The binder covered a surface of a DUF3788 domain-containing protein from Bacillota that is formed mostly by strands and loops, with a mixture of aromatic, small polar and positively charged residues.

Target sequence: MGIRMLNRNSTPTEEEIFDFIGVEAKLLFEEFEQDLIKNYHMQKELRFPFGNNYGWGYKYSHKTKHLCYVFFESDEINVMLQISSKDKEKLTEVINGGLPSTKRLWENKYPCSDGGWINYKPKATEDIKEIMRLLAFKKKPVVN

The starting design, a 64-residue minibinder, could not be placed reliably on the target. Its sequence was: NFSSEELEDLVERNKKAVQMLIDAIRKDPGKLVGVQLYLMDEYDLTDEEMDALLQYAKKIVKNQ

Structure prediction before any mutation:
Amino acid sequence: MGIRMLNRNSTPTEEEIFDFIGVEAKLLFEEFEQDLIKNYHMQKELRFPFGNNYGWGYKYSHKTKHLCYVFFESDEINVMLQISSKDKEKLTEVINGGLPSTKRLWENKYPCSDGGWINYKPKATEDIKEIMRLLAFKKKPVVN
Amino acid sequence: NFSSEELEDLVERNKKAVQMLIDAIRKDPGKLVGVQLYLMDEYDLTDEEMDALLQYAKKIVKNQ
């Protein structure tokens, strides 16, 4: 087992990140970034924001407004996404309109205010589409 | 990068957010992630503003 990306004093290179997450997760990661670029004025920053519980990850923003994090895990990525809405019926409708796995993640969310946050670990393209659908509810896409 | 004056103004305008951060650091560090995510969404804070408030809150907790 290689060491997880938990050394805050050693900034990983892109090659090290891709070796760590593996080929399958790299393909999903690249698909996710392409979707972000297509839908937002995407900004990306390599960060160590929450200590050893999460390690190194990319913070994604639309201009200067936070969208999500992607954390690097062995052979996978973790998309950390916070969603909230004062329109509880609309949020419920968006969640219930998704995959069963999306509904299950939301049922086990970390609750916060008018919503919560989830750790979505995509396994296939359909999971990337789900993450993008949730992001679109959080922040309406813009045509660039 | 905020000047001391800019940081003081930011903290004054976001007193509730700072208190939420302080409370999380003191009482339940495991909840700090959720508080940061909530504040970024609900208080319309930029990445730089959020980082500045977090560092300020950490300093307050360390000085006690």
């Amino acid at each position: 087992m290689g060491i997880r990306m938990l050394n805050r004093n050693s900034t990983p290179t892109e090659e090290e990140i891709f070796d760590f997450i593996g080929v399958e997760a790299k393909l999903l990661f690249e698909e996710f970034e392409q979707d972000l670029i297509k839908n937002y004025h995407m900004q990306k920053e390599l960060r160590f924001p929450f200590g050893n519980n999460y390690g190194w990850g990319y913070k994604y923003s639309h201009k200067t407004k936070h969208l999500c994090y992607v954390f690097f895990e062995s052979d996978e990525i973790n998309v950390m996404l916070q969603i909230s809405s004062k329109d509880k019926e609309k949020l419920t409708e968006v969640i219930n309109g998704g995959l069963p796995s999306t509904k299950r993640l939301w049922e086990n969310k970390y609750p916060c205010s008018d919503g919560g946050w989830i750790n979505y670990k995509p396994k296939a393209t359909e999971d990337i589409k789900e993450i993008m659908r949730l992001l679109a509810f959080k922040k309406k896409p813009v045509v660039n | 990068n905020f000047s001391s004056e800019e940081l003081e103004d930011l903290v004054e305008r976001n007193k509730k957010a700072v208190q939420m951060l302080i409370d999380a650091i003191r009482k339940d560090p495991g909840k700090l992630v959720g508080v940061q995510l909530y504040l970024m969404d609900e208080y319309d804070l930029t990445d730089e503003e959020m980082d500045a408030l977090l560092q300020y809150a950490k300093k307050i907790v360390k000085n006690q």

Every gain, loss or lack of change described here, like every structure, was estimated by computation and not measured.

## Trial 1: K31L and D41P

K31L and D41P, in binder helix 3, were together predicted to weaken binding. Neither sequence had a reliable pose, so contacts offered no explanation, although proline generally disrupts helices.

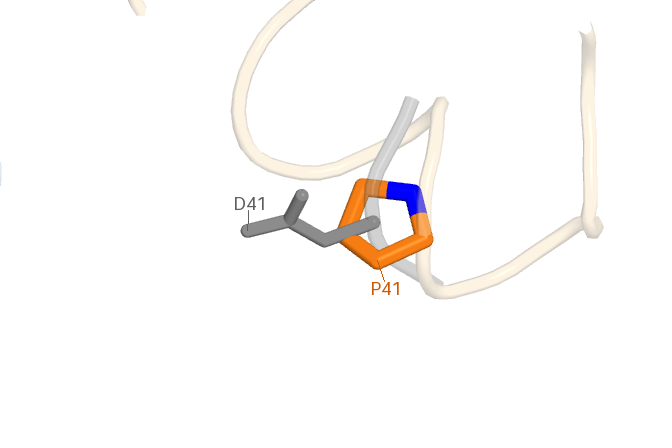
D41P with the old binder laid onto the new pose, old side chain gray and new orange; target residues, otherwise blue, are too distant to appear. These views use one predicted model apiece and draw its polar contacts as dashes; a bond that most other predictions lack is treated as absent in the text.

## Trial 2: D51E

In helix 4, D51E was predicted to be neutral. The side chain grew longer and kept its charge, and the binder's placement stayed uncertain.

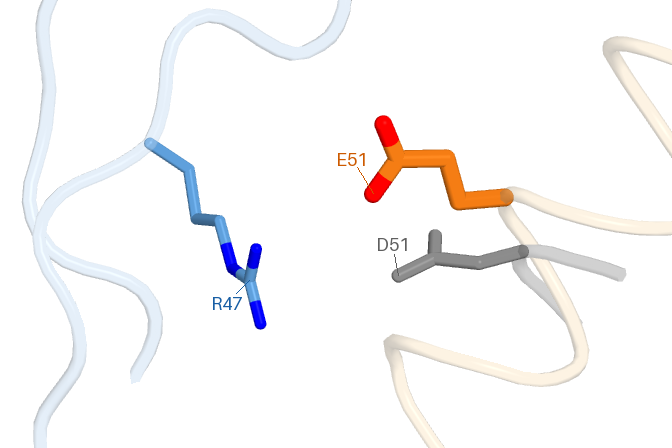
D51E with target Arg47.

## Trial 3: K31G

K31G left predicted binding about the same. Removing this helix 3 side chain produced no dependable interface, and the starting design remained the parent sequence.

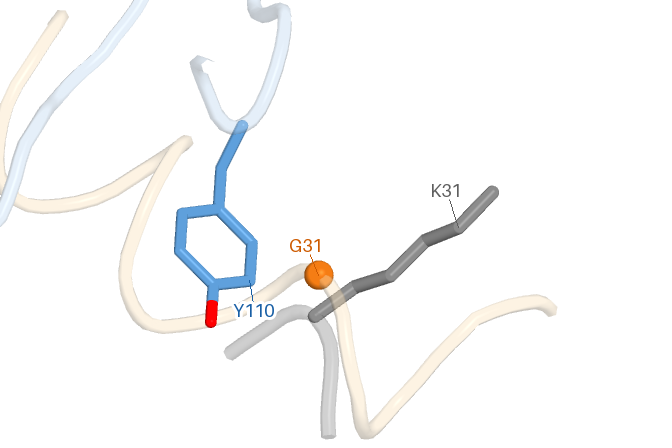
K31G with target Tyr110.

## Trial 4: L37F and E42D

The pair L37F and E42D was predicted to be deleterious. It added an aromatic ring to helix 3 and shortened an acidic side chain, but there was no trustworthy pose to show which mattered.

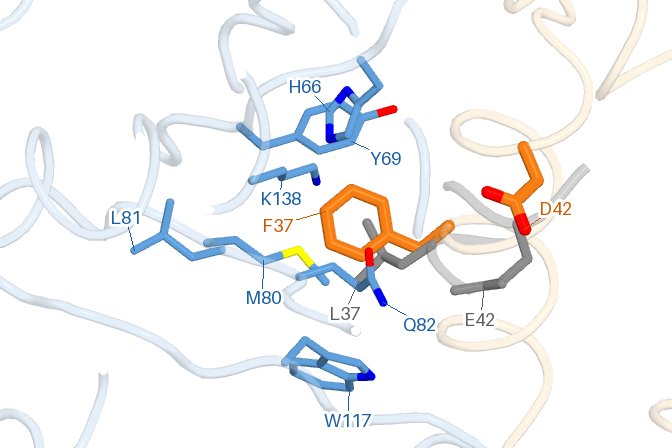
L37F and E42D with target residues including His66, Tyr69, Gln82 and Lys138.

## Trial 5: Q36V and L37W

Combining Q36V with L37W was predicted to weaken binding. Helix 3 gained a branched nonpolar residue beside a bulky indole, and how it met the target remained unresolved.

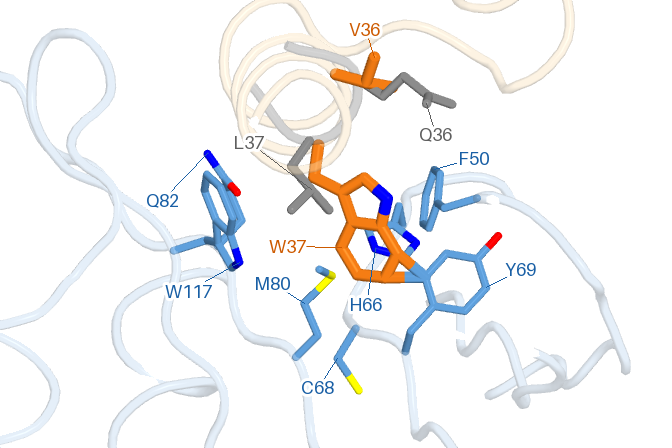
Q36V and L37W with target residues including Phe50, His66, Tyr69 and Gln82.

## Trial 6: Q36M and L37I

At the same positions, Q36M and L37I were predicted to be deleterious. These nonaromatic side chains also gave no settled pose to interpret, and the parent sequence was unchanged.

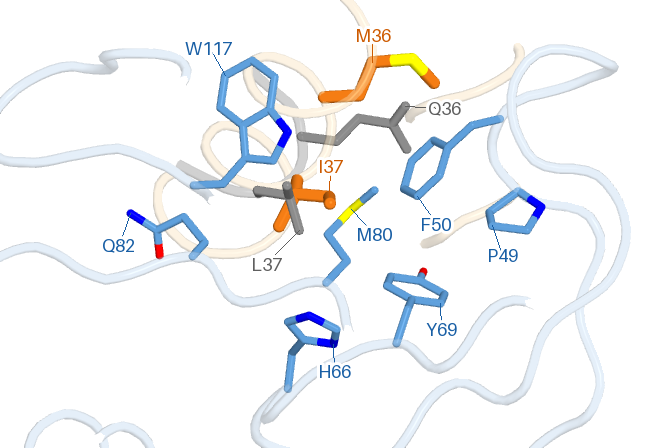
Q36M and L37I with target residues including Phe50, His66, Tyr69 and Met80.

## Trial 7: L32I and Q36V

L32I and Q36V were predicted to strengthen binding greatly, and both entered the parent sequence. The binder now took a defined position with helix 3 against the target, yet neither Ile32 nor Val36 made a consistent contact with it. The effect may have been indirect, with the beta-branched side chains altering how the helix was presented. Q36V had also been in the unfavorable pair of trial 5, so it did not guarantee a gain.

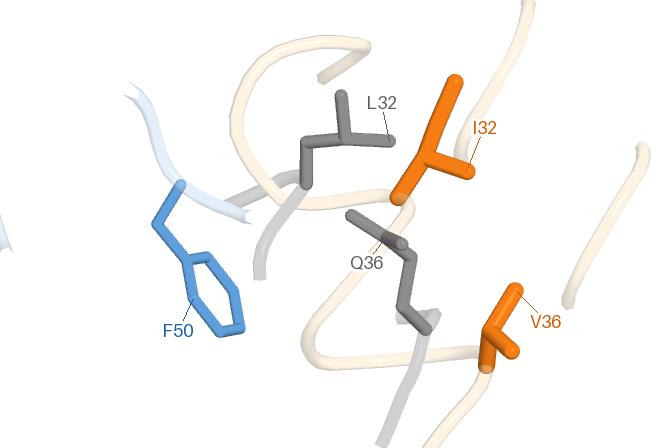
L32I and Q36V with target Phe50.

## Trial 8: Y38F and D47Q

Y38F in helix 3 and D47Q in helix 4 were predicted to be beneficial and were carried forward. Binder Tyr38 had lain against target Gln82, Ile83, Ser84, Cys112, Ser113, Gly115 and Gly116, hydrogen bonding to the Cys112 backbone. Phe38 kept most of that packing without the bond. Binder Asp47 had formed a salt bridge with target Lys59 and a backbone hydrogen bond with Thr64, whereas Gln47 had no lasting partner.

Elsewhere, binder Met20 reached target Cys112, and binder Glu42 bonded to the backbone of target Ser85. Binder Asp41 traded its bonds to target Ser84 for a salt bridge with Lys65. These adjustments may have outweighed the losses, but neither edit was tested alone.

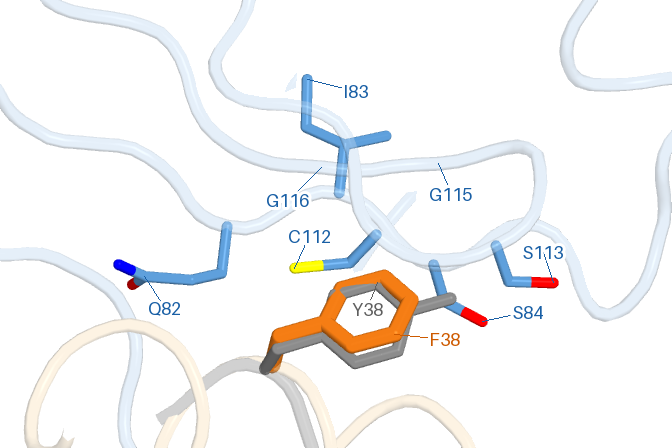
Y38F with target residues including Gln82, Ile83, Cys112 and Gly115.

## Trial 9: M20V and F38Y

Making M20V in helix 2 along with F38Y was predicted to weaken binding. The shorter Val20 only grazed target Cys112 and Ser113, where methionine had packed against Cys112. Binder Tyr38 bonded to the backbones of target Cys112 and Gly115, while binder Glu42 lost a hydrogen bond to target Ser85. The new bonds apparently did not repay the lost contacts or the cost of burying a hydroxyl.

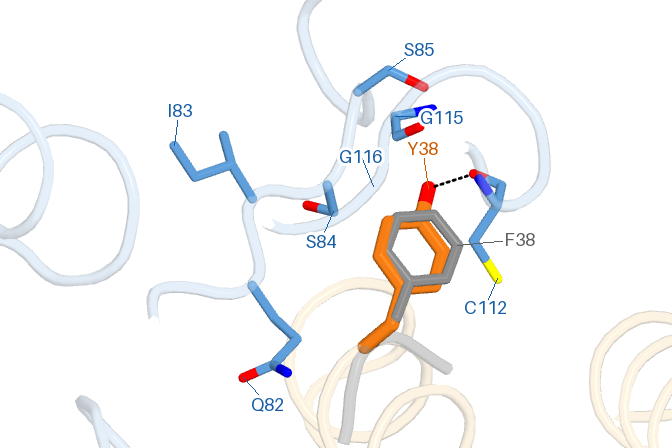
F38Y with target residues including Ser84, Ser85, Cys112 and Gly115.

## Trial 10: E42Y

The single edit E42Y was predicted to be strongly deleterious. Glu42, in helix 3, had hydrogen bonded to target Ser84 and Ser85, including the Ser85 backbone. With tyrosine there, the binder could no longer be positioned reliably. A carboxylate can accept several hydrogen bonds in a small space, which probably suited this serine loop better than a bulky phenol.

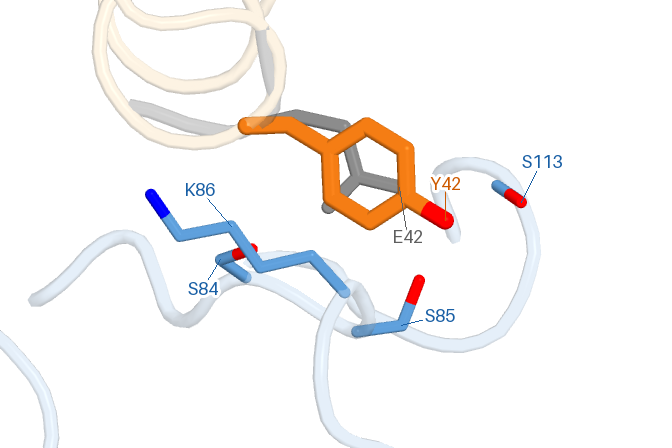
E42Y laid onto the earlier design's pose, with target Ser84, Ser85, Lys86 and Ser113.

## Trial 11: G30I and F38Y

G30I together with F38Y was predicted to weaken binding. Binder Gly30 had only brushed target Phe50, whereas Ile30 packed against Asn53. Tyr38 again bonded to the target backbone at Cys112 and Gly115, and binder Glu42 lost its bonds to the side chains of target Ser84 and Ser85. Both returns to tyrosine thus coincided with poorer hydrogen bonding by Glu42, suggesting competition between the sites, though each included another edit.

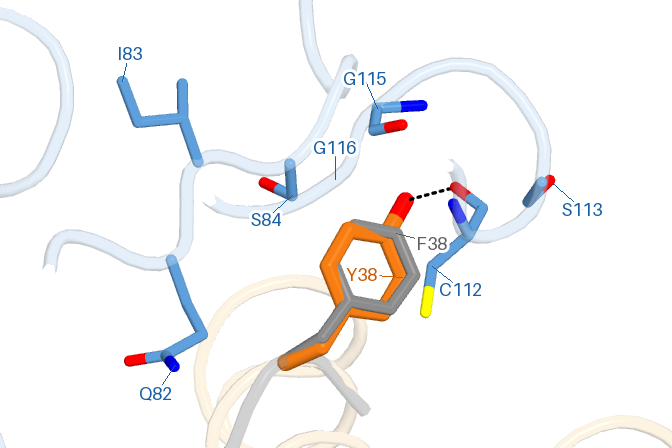
F38Y with target residues including Ile83, Ser84, Cys112 and Gly115.

## Trial 12: F38H and D41L

For F38H and D41L, the prediction was much weaker binding, with no dependable pose. Histidine put a smaller, more polar ring where Phe38 had packed against target Ile83, Cys112 and their neighbors. Leucine could not reproduce the salt bridges from binder Asp41 to target Lys65 and Lys138. Either loss could have been responsible.

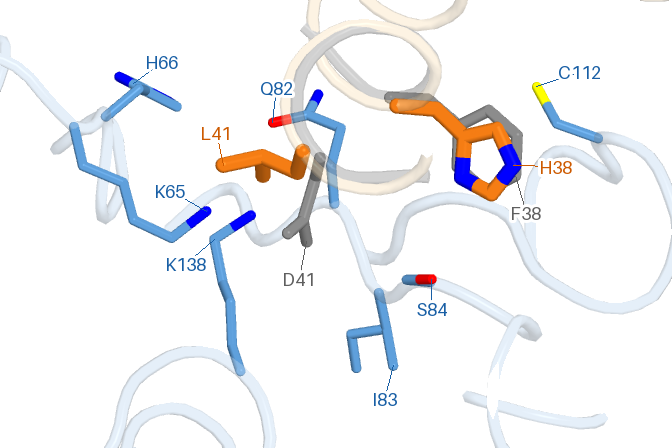
F38H and D41L laid onto the earlier design's pose, with target residues including Lys65, Ile83, Cys112 and Lys138.

## Trial 13: S3T and V35A

S3T and V35A were predicted to weaken binding sharply. Binder position 3, in a loop, had no persistent target contact before or after. Val35 in helix 3 had rested on target Trp117, which alanine scarcely reached, and binder Glu42 again lost bonds to the target serines. Reduced nonpolar contact with the indole seemed the likelier cause.

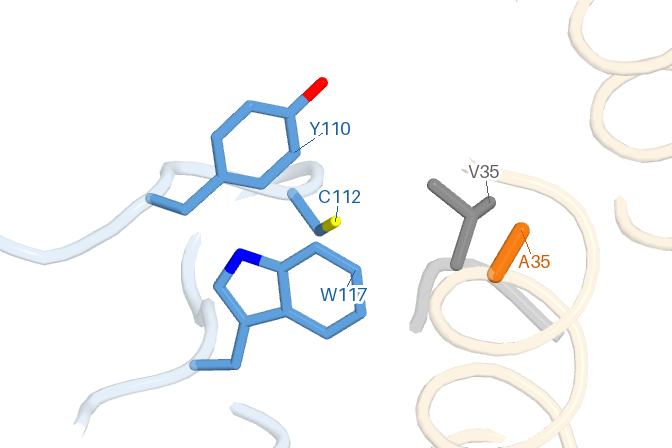
V35A with target Tyr110, Cys112 and Trp117.

## Trial 14: K31Q and D44Y

The edits K31Q and D44Y were predicted to be deleterious. Binder Gln31 preserved lysine's packing against target Tyr110 and Trp117. In the binder loop after helix 3, Tyr44 still touched target Lys86 but lacked aspartate's salt bridge to it, and binder Asp41 lost its bridge to target Lys138. Poorer charge pairing plausibly explained the decline.

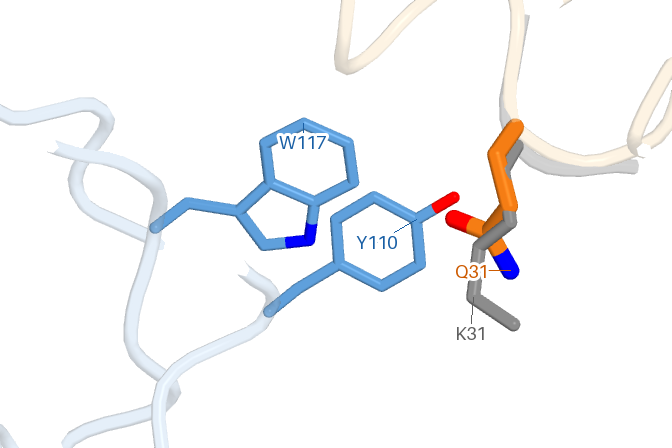
K31Q with target Tyr110 and Trp117.

## Trial 15: L37G

On its own, L37G was predicted to strengthen binding, and it joined the parent sequence. Leu37 had packed against target His66, Tyr69 and Gln82, while glycine made only glancing contact with His66 and Gln82. Binder Ile32 now settled against target Phe50 and Gly51, forming a backbone hydrogen bond with Gly51. In exchange, binder Val33 lost its packing with target Phe50, as did binder Phe38 with target Gln82 and Gly116. Glycine usually destabilizes helices, but removing bulk here may have let the start of helix 3 fit the target loop better.

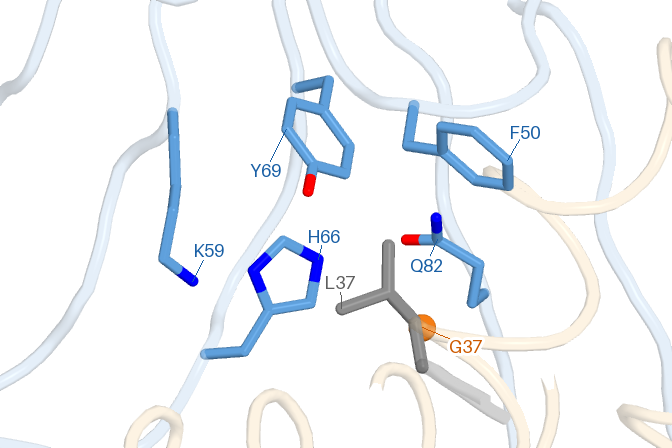
L37G with target Phe50, Lys59, His66, Tyr69 and Gln82.

## Trial 16: K31E and Q47D

K31E with Q47D was predicted to be neutral, and the pair was not kept. Binder Glu31 retained the packing on target Tyr110 and Trp117 and added hydrogen bonds to Tyr54 and Trp117. Binder Gln47, which by now hydrogen bonded to target Lys59, gave way to an aspartate that formed a salt bridge with it and bonded to Ser61 and Thr64. However, binder Met20 lost its packing on target Cys112, and binder Asp41 its bridge to target Lys65. Gains and losses may have cancelled.

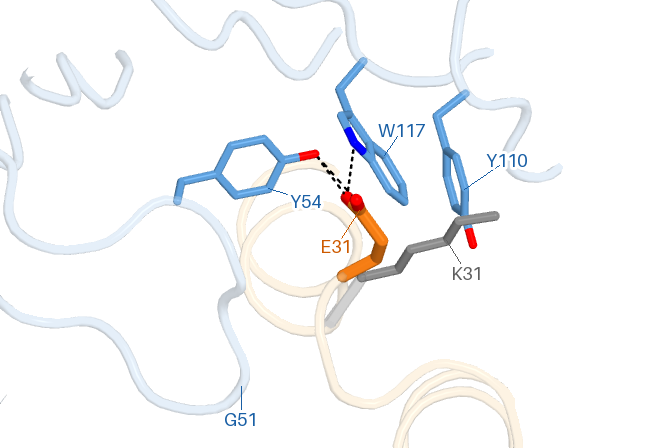
K31E with target Gly51, Tyr54, Tyr110 and Trp117.

## Trial 17: V35A and G37L

Together, V35A and G37L were predicted to be highly deleterious. Leu37 recovered its packing on target His66, Tyr69 and Gln82, but binder Ile32 and Val33 lost their backbone bonds to target Gly51. Ala35 again hardly met target Trp117. The drop was larger than the gain from L37G, suggesting that shortening Val35 carried its own cost.

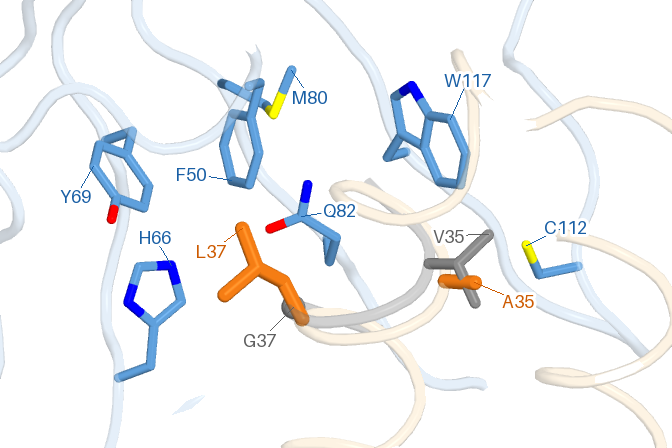
V35A and G37L with target residues including His66, Tyr69, Gln82 and Trp117.

## Trial 18: Q47R and K58E

In helix 4, Q47R and K58E were predicted to weaken binding. The new arginine gave up glutamine's hydrogen bond to target Lys59 and formed a salt bridge with target Glu45, but sat close to the target's own Arg47. Binder position 58 packed against target Phe50 as either residue. Charge repulsion and the lost Lys59 contact were plausible causes, although the edits were not separated.

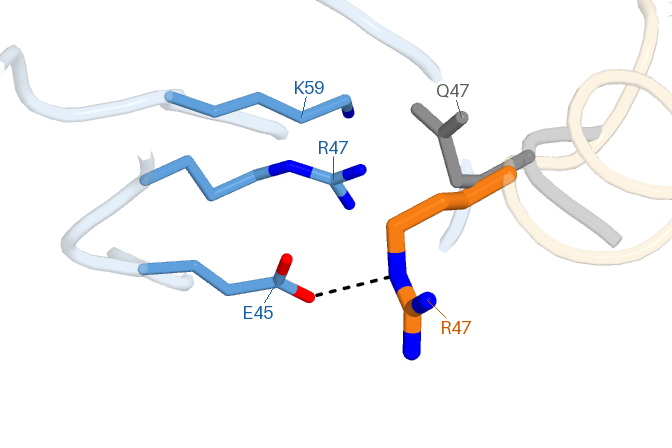
Q47R with target Glu45, Arg47 and Lys59.

## The resulting design

The best design came from trial 15 and carried L32I, Q36V, L37G, Y38F and D47Q. It had a confidently modelled interface and was predicted to bind far better than the start.

Final sequence: NFSSEELEDLVERNKKAVQMLIDAIRKDPGKIVGVVGFLMDEYDLTQEEMDALLQYAKKIVKNQ

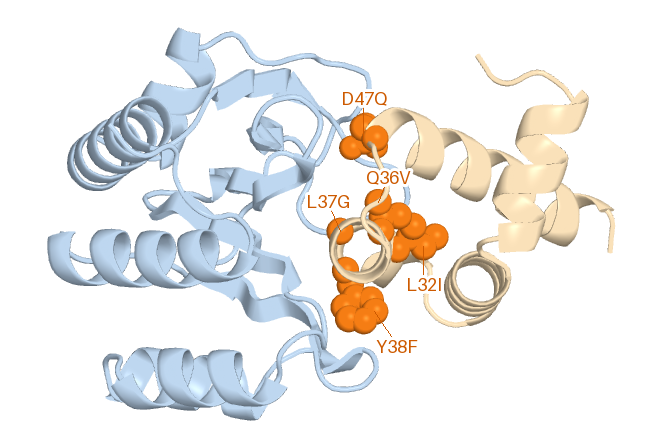
The whole final complex, with the target pale blue, the binder pale orange and side chains that differ from the start as orange spheres.

## What this target wants from a binder

The predictions favored an interface carried by binder helix 3. Its nonpolar part placed Val35 on target Trp117 and Phe38 against target Ile83, Cys112 and Gly115, supported by the long side chain of binder Met20. Glycine at 37 appeared to help binder Ile32 and Val33 pair with the backbone of target Gly51. The branched pair Ile32 and Val36 came with the first defined pose, while binder Leu54 and Lys58 covered target Phe50 in the final one.

The polar part favored acidic binder residues: Asp41 and Asp44 facing target Lys65 and Lys86, and Glu42 at target Ser84 and Ser85. Binder position 31 kept its packing as lysine, glutamine or glutamate, and either glutamine or aspartate at 47 could engage target Lys59.

The predictions disfavored tyrosine at 42 and leucine at 37, as well as combinations that shortened Met20 or Val35, replaced Phe38 with a more polar ring, removed the charge at 41 or 44, or put arginine at 47. Added hydrogen bonds brought no predicted gain in several variants that also disturbed existing contacts.